# Substitutions in a nanobody modelled against SAP18

The target was histone deacetylase complex subunit SAP18, from Streptophytina.

Target sequence: MNRPTITVDREKTCPLLLRVFTKHGGHHSVDDFEVRGKEPKDEVQIYTWRDATLRELTDLVKEVSPTARKRDAILSFAFVYPDRRGRNVMRPVGKTASFARRPDENKTLAELSFQTGDFLDVAIYA

Starting nanobody, numbered sequentially along the chain: QVQLQESGGGLVQAGGSLRLSCTASGRTYSIDHMGWFRQAPGKDREFVAAIDLSNGRTDNAGSVKGRFTISRDNAKNTVYLQMNSLKPEDTAVYYCAALVDDDDDDDPLRLYWGQGTQVTVSS

Backbone model:
Amino acid sequence: MNRPTITVDREKTCPLLLRVFTKHGGHHSVDDFEVRGKEPKDEVQIYTWRDATLRELTDLVKEVSPTARKRDAILSFAFVYPDRRGRNVMRPVGKTASFARRPDENKTLAELSFQTGDFLDVAIYA
Amino acid sequence: QVQLQESGGGLVQAGGSLRLSCTASGRTYSIDHMGWFRQAPGKDREFVAAIDLSNGRTDNAGSVKGRFTISRDNAKNTVYLQMNSLKPEDTAVYYCAALVDDDDDDDPLRLYWGQGTQVTVSS
């Protein structure tokens, strides 16, 4: 997929709120996000910019999750957002592995088509 | 699918050397990295060493740096762990691991494990 690179001047750009939900062993169900105020409890709120990479997001998850810090951990990232009918869908956007650094971890929220208001669901496998 | 078979474990005196082997079979073209982890009784599994199969670059845990060397033989789909200057704290079950990058339309990144081989270092 060939998307334009976005340059963000973080000093002059208001950060966006990213609501991040983590779960060991798999992703949350999309149904877990259907009722406002009853989203999963494993939430971390992050202010970041559209040029944040999967590596940067991985490092943030590692700060709050001992399991994610393990060298055999694999993190799977998905965006959760409403379709045209207002029903949530989950779109996988990539994985990172603690075992190995890979070029795919340099993909940014912008390159992955993140939209303001999307949730980020993170499955932690270890 | 990928299968991993370790060999070369055993009993060795402190200060000695041992070489572990891990041979991969199955869809070996999908393997991105291979490496070694170990687990001592009552402890969490810990990283030992890894090698990038595309370029040969290696990474070693600090606890084994300078003593253990990971290497590969591409023709045999095999990686090795040369373990020198062994210490009793190196006693563990050693597991081979393979990071597999599957087809884009599946779950593309998975870690596969061997059955493990016991290494025991006596004082």

All structures and binding changes here came from a structure prediction model and its scoring of each interface, not from experiment.

## Mutant 1

The first mutant combined D32S in CDR1, D59Y in CDR2 and L111S in CDR3. In the starting nanobody, D32 and D59 formed salt bridges with target R102 and R71, respectively, while L111 lay against target D72 and F99.

The mutant ranked worse, and the starting design remained the running best. The nanobody bound in a different orientation, with Y59 against target K107 and E111, S32 free, and S111 grazing target R101 to P103. Removing acidic and hydrophobic anchors together probably left too little to hold the original pose.

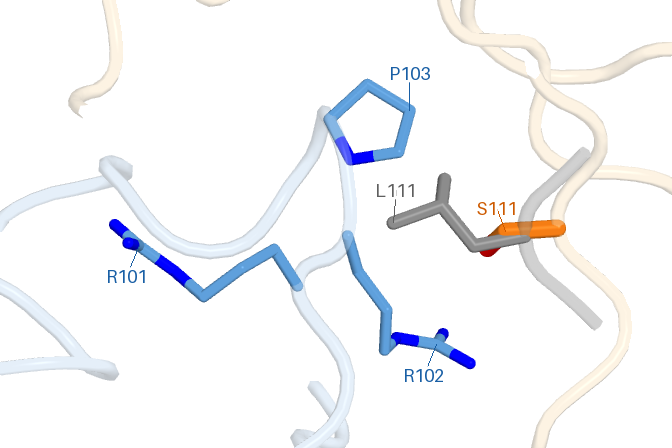
L111S near target R101, R102 and P103, with the old binder overlaid on the new pose (old side chain gray, new orange, target residues blue). The close-ups each come from a single predicted structure, whose polar contacts are dashed; the text counts only contacts that most of the models share.

## Mutant 2

D32T came with A97G and L109I in CDR3. Binder D32 paired with target R102, and binder A97 brushed target F99. L109 rested on target K95 and R102 and made a backbone hydrogen bond to K95.

This set was inferior by the score and was dropped. T32 and G97 made no lasting contact. I109 reached target I74, as did binder L99, and binder H33 gained a hydrogen bond to the target R101 backbone. These gains apparently did not offset losing the pairing with R102, the backbone bond to K95 and binder D107's salt bridge to K95.

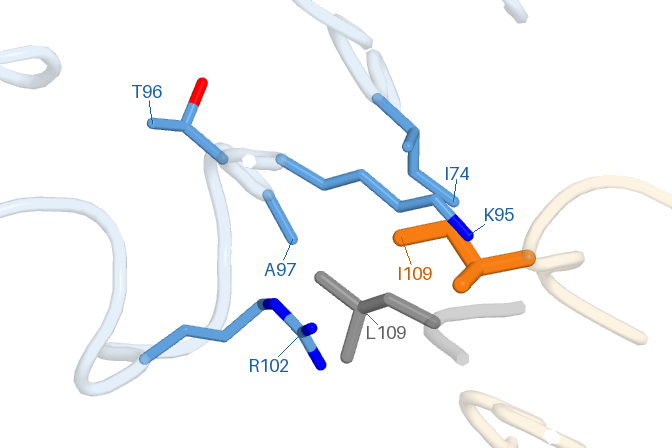
L109I among target I74, K95, T96, A97 and R102.

## Mutant 3

Next came H33S in CDR1 and D52R in CDR2. The histidine sat against target F99 and A100, whereas the aspartate had no consistent partner.

The pair was predicted to stabilize the complex and became the running best. S33 still touched target F99, R52 hydrogen-bonded to the target R101 backbone, and binder L109 picked up target T96, although binder D32 lost its salt bridge. Arginine's length probably let it reach a backbone carbonyl, and serine may have eased crowding, but neither substitution was tested alone.

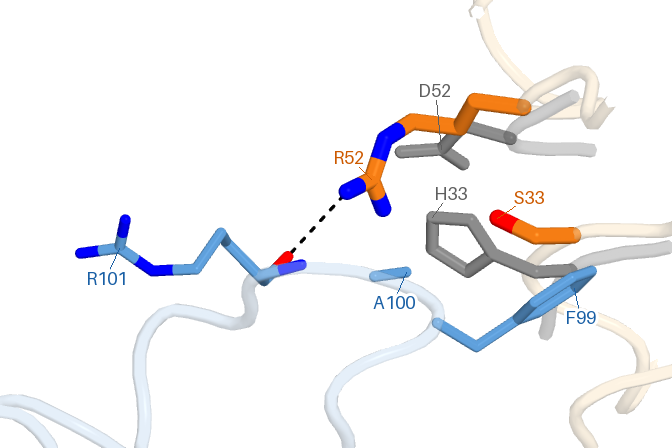
H33S and D52R beside target F99, A100 and R101.

## Mutant 4

R52K, A97K and L109R placed new basic side chains in CDR2 and CDR3. Binder R52 had bonded to the target R101 backbone, binder A97 had skimmed target F99, and L109 had covered target K95, T96 and R102.

The mutant ranked far worse, so mutant 3 stayed the running best. No reliable complex emerged, leaving no contacts to interpret. Plausibly, lysine was too large for the space near F99, and arginine was repelled by K95 and R102.

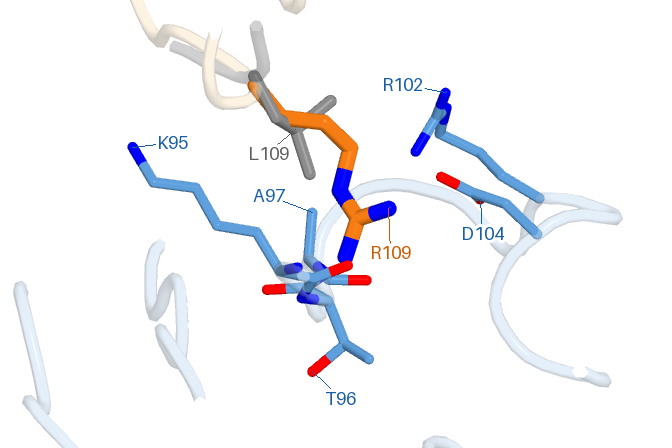
L109R, overlaid on the earlier pose, near target K95, T96, A97, R102 and D104.

## Mutant 5

S33E was combined with A50G and D59L in CDR2. Binder S33 and A50 both touched the ring of target F99, and D59 neutralized target R71.

These substitutions were predicted to destabilize the complex greatly and were discarded. The model could not place the nanobody with confidence. A charge beside the ring, a lost methyl group and a missing salt bridge could each have contributed.

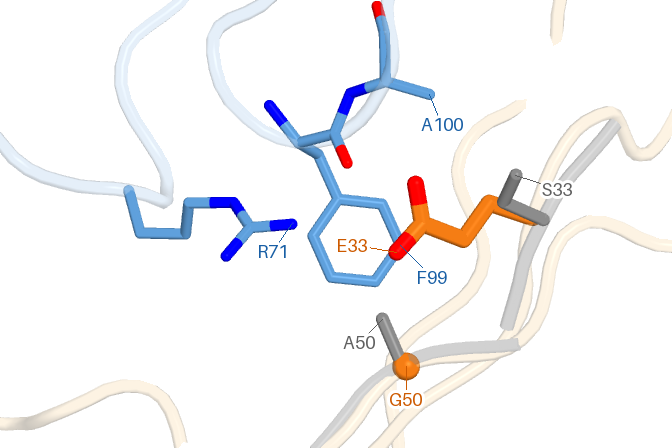
S33E and A50G, overlaid on the earlier pose, with target R71, F99 and A100.

## Mutant 6

This mutant carried R52F and, in CDR3, L99R. Binder R52 supplied the hydrogen bond to the target R101 backbone, while binder L99 made nonpolar contact with target A97 and F99.

It was far inferior by the score and was not kept. Its binding mode was unresolved, but phenylalanine cannot donate a side-chain hydrogen bond, and arginine would probably have pushed a charge into a hydrophobic patch bordered by target arginines.

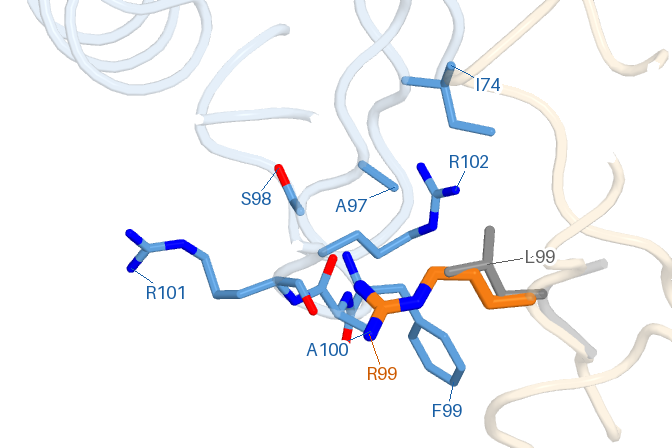
L99R, overlaid on the earlier pose, facing target I74 and A97 through R102.

## Mutant 7

G35W in CDR1 accompanied L109M. Binder G35 lay just within reach of target F99, and L109 sat over target K95, T96 and R102.

The pair ranked far worse, and the running best was unchanged. No dependable pose was found. Methionine is a fairly mild replacement for leucine, so the likelier problem was tryptophan filling space that F99 needed, though the two were not separated.

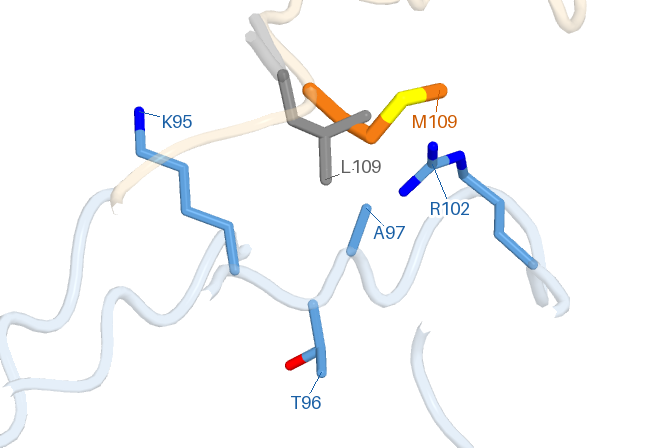
L109M, overlaid on the earlier pose, near target K95, T96, A97 and R102.

## Mutant 8

S33E and A50G returned, this time with D32S. Binder S33 and A50 flanked target F99, while D32 now only grazed target A100.

The combination was predicted to destabilize the complex severely and was set aside. Again the placement was uncertain. Since binder D59 was intact here, the substitutions shared with mutant 5 became the main suspects, pointing to a poor tolerance for this change in the lining around F99.

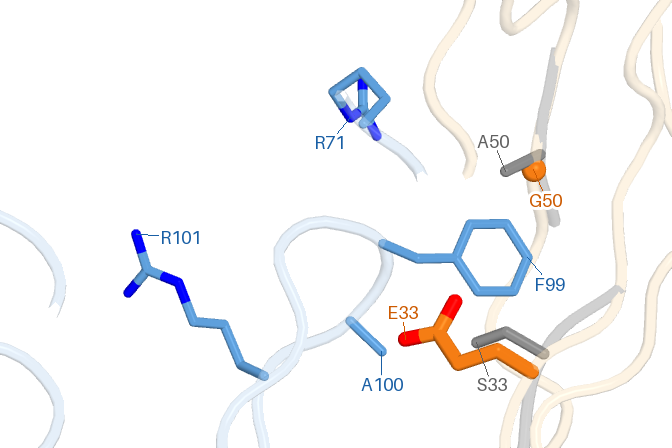
S33E and A50G with target R71, F99, A100 and R101.

## Mutant 9

N55D and R57D altered CDR2, and P108S altered CDR3. None of the original residues touched the target consistently.

The mutant was superior by the score and replaced mutant 3 as the running best. Both aspartates stayed clear of the target, and S108 only brushed target K95, so direct contacts did not explain the gain. A more negative nanobody may have suited this arginine- and lysine-rich surface, or removing the proline may have relaxed CDR3.

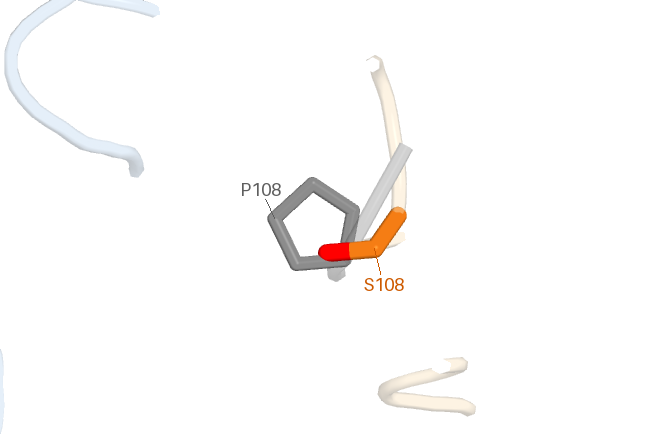
P108S, with no target residue close enough to be drawn.

## Mutant 10

L109W and L111W enlarged both leucines near the end of CDR3. L109 contacted target K95 and R102, and L111 contacted target D72 and F99.

This mutant ranked far worse than mutant 9, which remained the running best. The prediction gave no trustworthy arrangement of the chains. Tryptophan offers more hydrophobic surface, but the rigid rings together were probably too bulky for spaces that leucine already filled.

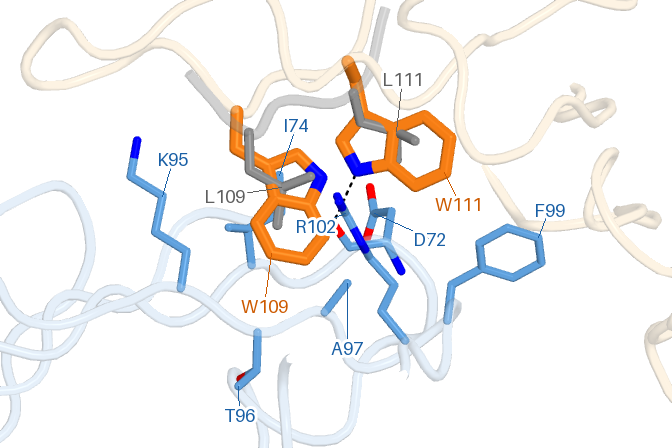
L109W and L111W among target D72, I74, K95, A97, F99 and R102.

## Mutant 11

The same leucines were changed by L109E and L111I. The first had lain along target K95 and R102, the second across target D72 and F99.

The result was far inferior by the score and was not carried forward. E109 formed salt bridges with both K95 and R102, but I111 kept only D72, and binder R52 lost its backbone hydrogen bond. Charge pairing apparently could not compensate, perhaps because hydrophobic cover at these positions mattered more.

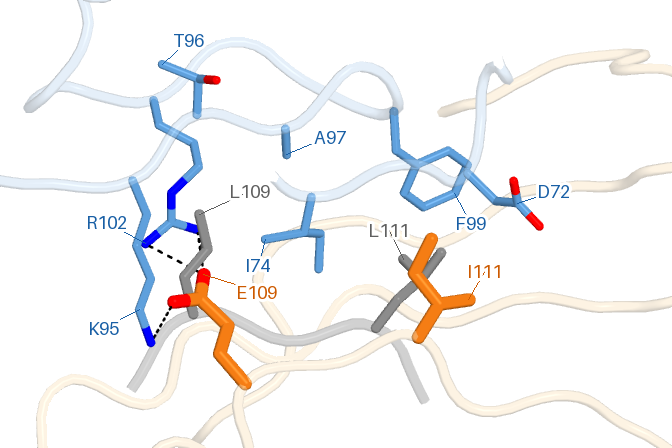
L109E and L111I with target D72, I74, K95, F99 and R102.

## Mutant 12

S33Y and M34Y in CDR1 were joined by L99I. Binder S33 touched target F99, M34 approached it only marginally, and binder L99 bridged target A97 and F99.

A large destabilization of the complex was predicted, so the running best stood. Y33 left F99 for target A100 and R101, bonding to the R101 backbone while binder R52 lost that bond. Y34 remained marginal, and I99 gave up target A97. Binder D32 regained target R102, and binder L109 and L111 reached target I74, but a poorer fit around F99 may have outweighed these additions.

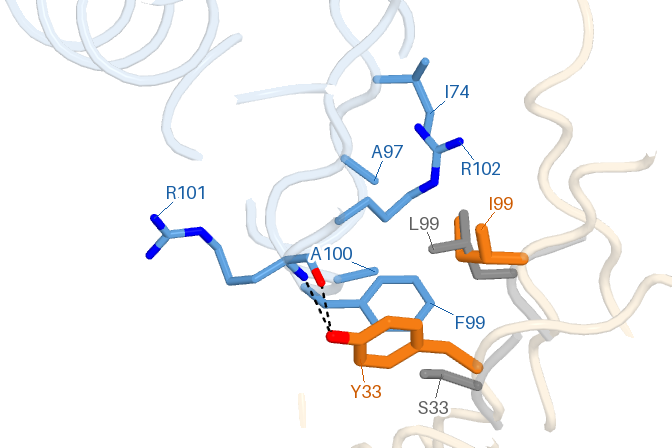
L99I and S33Y near target I74, A97, F99, A100, R101 and R102.

## Mutant 13

D32E, S33D and D105E put new acidic side chains in CDR1 and CDR3. Binder D32 skimmed target A100, S33 met target F99, and D105 had no regular partner.

The mutant ranked worse and was dropped. E32 reached target R102 to form a salt bridge, D33 lay against target F99 and A100, and E105 stayed free. Binder L109 gained target I74, while binder D101 lost its close packing with R102. Partly burying a carboxylate beside F99 may have cost more than the new bridge returned.

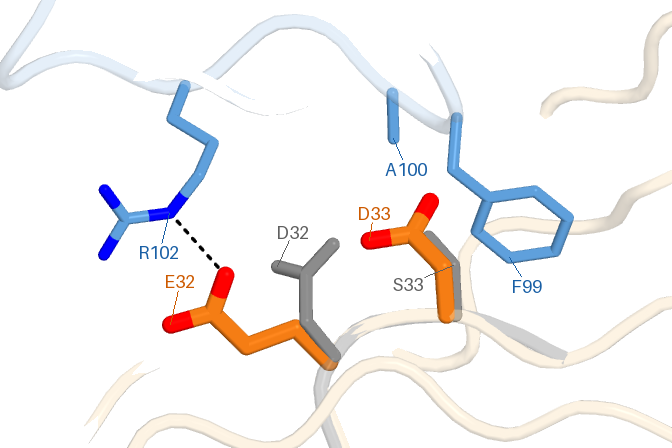
S33D and D32E beside target F99, A100 and R102.

## Mutant 14

S33R, L99K and D101T came next. Binder S33 and L99 bordered target F99, with L99 also on target A97. Binder D101 formed a salt bridge with target R102 but lay near the like charge of target D104.

The set was far inferior by the score, leaving mutant 9 in place. The model settled on no convincing pose. Adding positive charges around F99 while removing an acidic partner of R102 probably conflicted with both the hydrophobic centre and its basic rim.

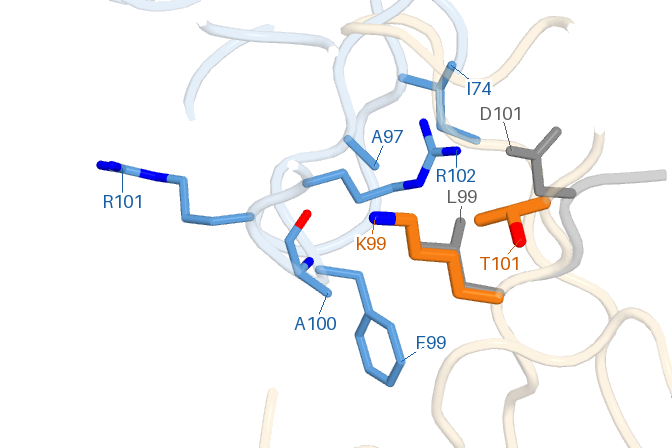
L99K and D101T, overlaid on the earlier pose, near target I74, A97, F99, R101 and R102.

## Mutant 15

D32E was tried again, now with D101E and D107Q. Binder D32 and D107 made only glancing contact with target A100 and K95, respectively. Binder D101 paired with target R102, close to target D104.

These substitutions were predicted to stabilize the complex, and the mutant became the running best. E32 and E101 both formed salt bridges with R102, the close approach to D104 disappeared, and Q107 made a backbone hydrogen bond to K95. Packing also spread: binder A97 met target F99, binder L99 met target R102, and binder L109 met target I74. The longer glutamates probably reached R102 more comfortably, although no substitution could be credited alone.

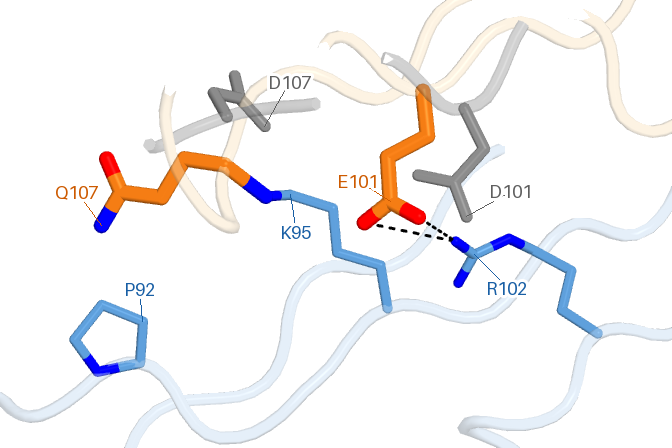
D101E and D107Q with target P92, K95 and R102.

## Mutant 16

M34Y was paired with D106Q in CDR3. Binder M34 sat at the edge of target F99, and D106 made a backbone hydrogen bond to target K95.

The pair ranked worse than mutant 15 and was not retained. Y34 added no real contact, and Q106 lost the hydrogen bond. Binder A97 also withdrew from target F99, and binder L99 from target R102, suggesting that CDR3 had loosened.

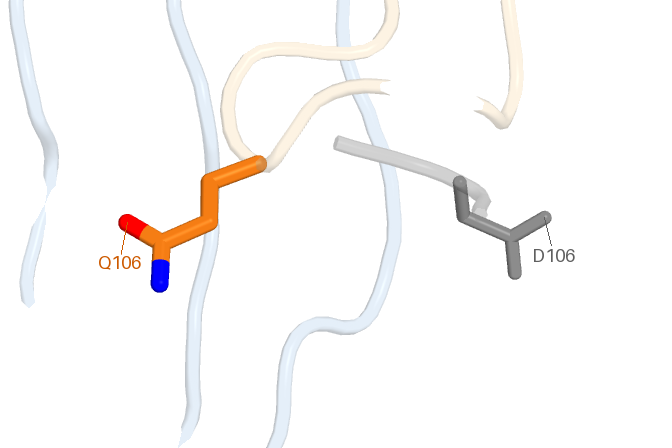
D106Q, with the old binder overlaid on the new pose and no target residue near enough to draw.

## Mutant 17

G35S and A97T added hydroxyl-bearing side chains at small positions. Binder G35 lightly touched target F99, and binder A97 sat against it.

The complex was predicted to be greatly destabilized, and mutant 15 remained the running best. The pose shifted. T97 bonded to the target F99 backbone, S35 grazed target A100 and R101, and binder S33 left F99 for the R101 backbone. Framework F37 traded target R71 and D72 for A100, and framework F47 gained R101. Even modest added bulk seemed enough to displace F99.

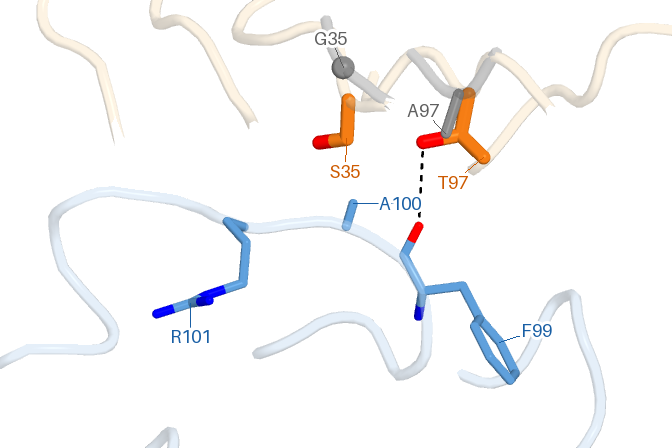
A97T and G35S near target F99, A100 and R101, with the old binder overlaid on the new pose.

## Mutant 18

This mutant combined S33D, S108I and L111I. Binder S33 touched target F99, S108 brushed target K95, and L111 covered target D72 and F99.

It ranked far worse and was discarded. D33 contacted target A100 instead of F99, I108 remained peripheral, and I111 added target I74. Binder F47 lost F99, and binder L99 lost target R102. As in mutant 13, aspartate at position 33 may have disturbed the fit, though either isoleucine could have contributed.

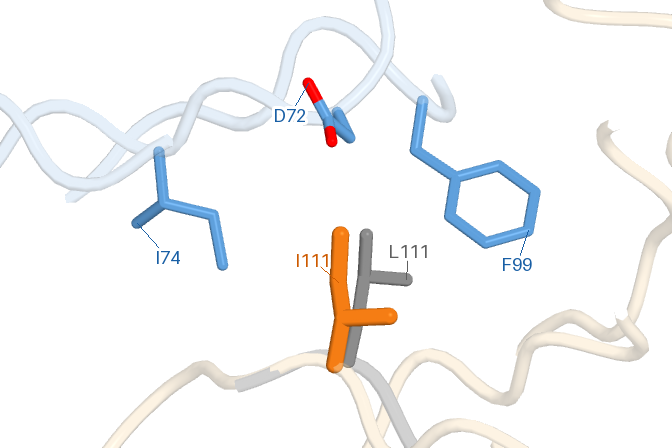
L111I with target D72, I74 and F99.

## The best design and what SAP18 favors

Mutant 15 was the overall best. It carried D32E, H33S, D52R, N55D, R57D, D101E, D107Q and P108S, ranked far better than the start, and had a confidently predicted interface.

Final sequence: QVQLQESGGGLVQAGGSLRLSCTASGRTYSIESMGWFRQAPGKDREFVAAIRLSDGDTDNAGSVKGRFTISRDNAKNTVYLQMNSLKPEDTAVYYCAALVEDDDDDQSLRLYWGQGTQVTVSS

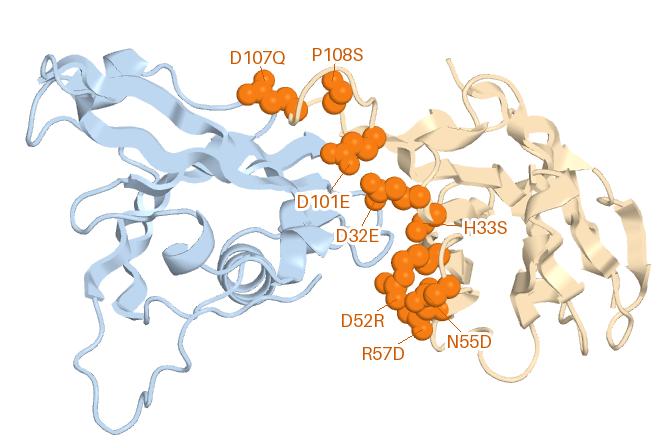
The final complex, with the target pale blue, the binder pale orange and the substituted side chains as orange spheres.

The predictions favored a snug, uncharged pocket for target F99. Binder F37 and F47 supplied aromatic walls, L99 and L111 supplied aliphatic ones, and small residues at 33, 35, 50 and 97 left room for the ring. Binder L109 extended the hydrophobic contact over target I74, K95 and R102, while framework W113 covered target D72.

Around that centre, the predictions favored acidic partners for the target's arginines: binder E32 and E101 for R102, and binder D59 for R71. Binder D106 and Q107 held target K95 through backbone hydrogen bonds. Binder R52 arrived in a better-ranking mutant, but its hydrogen bond was not among the final model's steady contacts.

The predictions disfavored combinations that put bulk or charge into the F99 pocket, added basic residues facing K95 and R102, or replaced the CDR3 leucines, even with isoleucine. Since the substitutions always came in groups, these preferences remained inferences, but new salt bridges and hydrogen bonds did not rescue any mutant that lost packing around F99.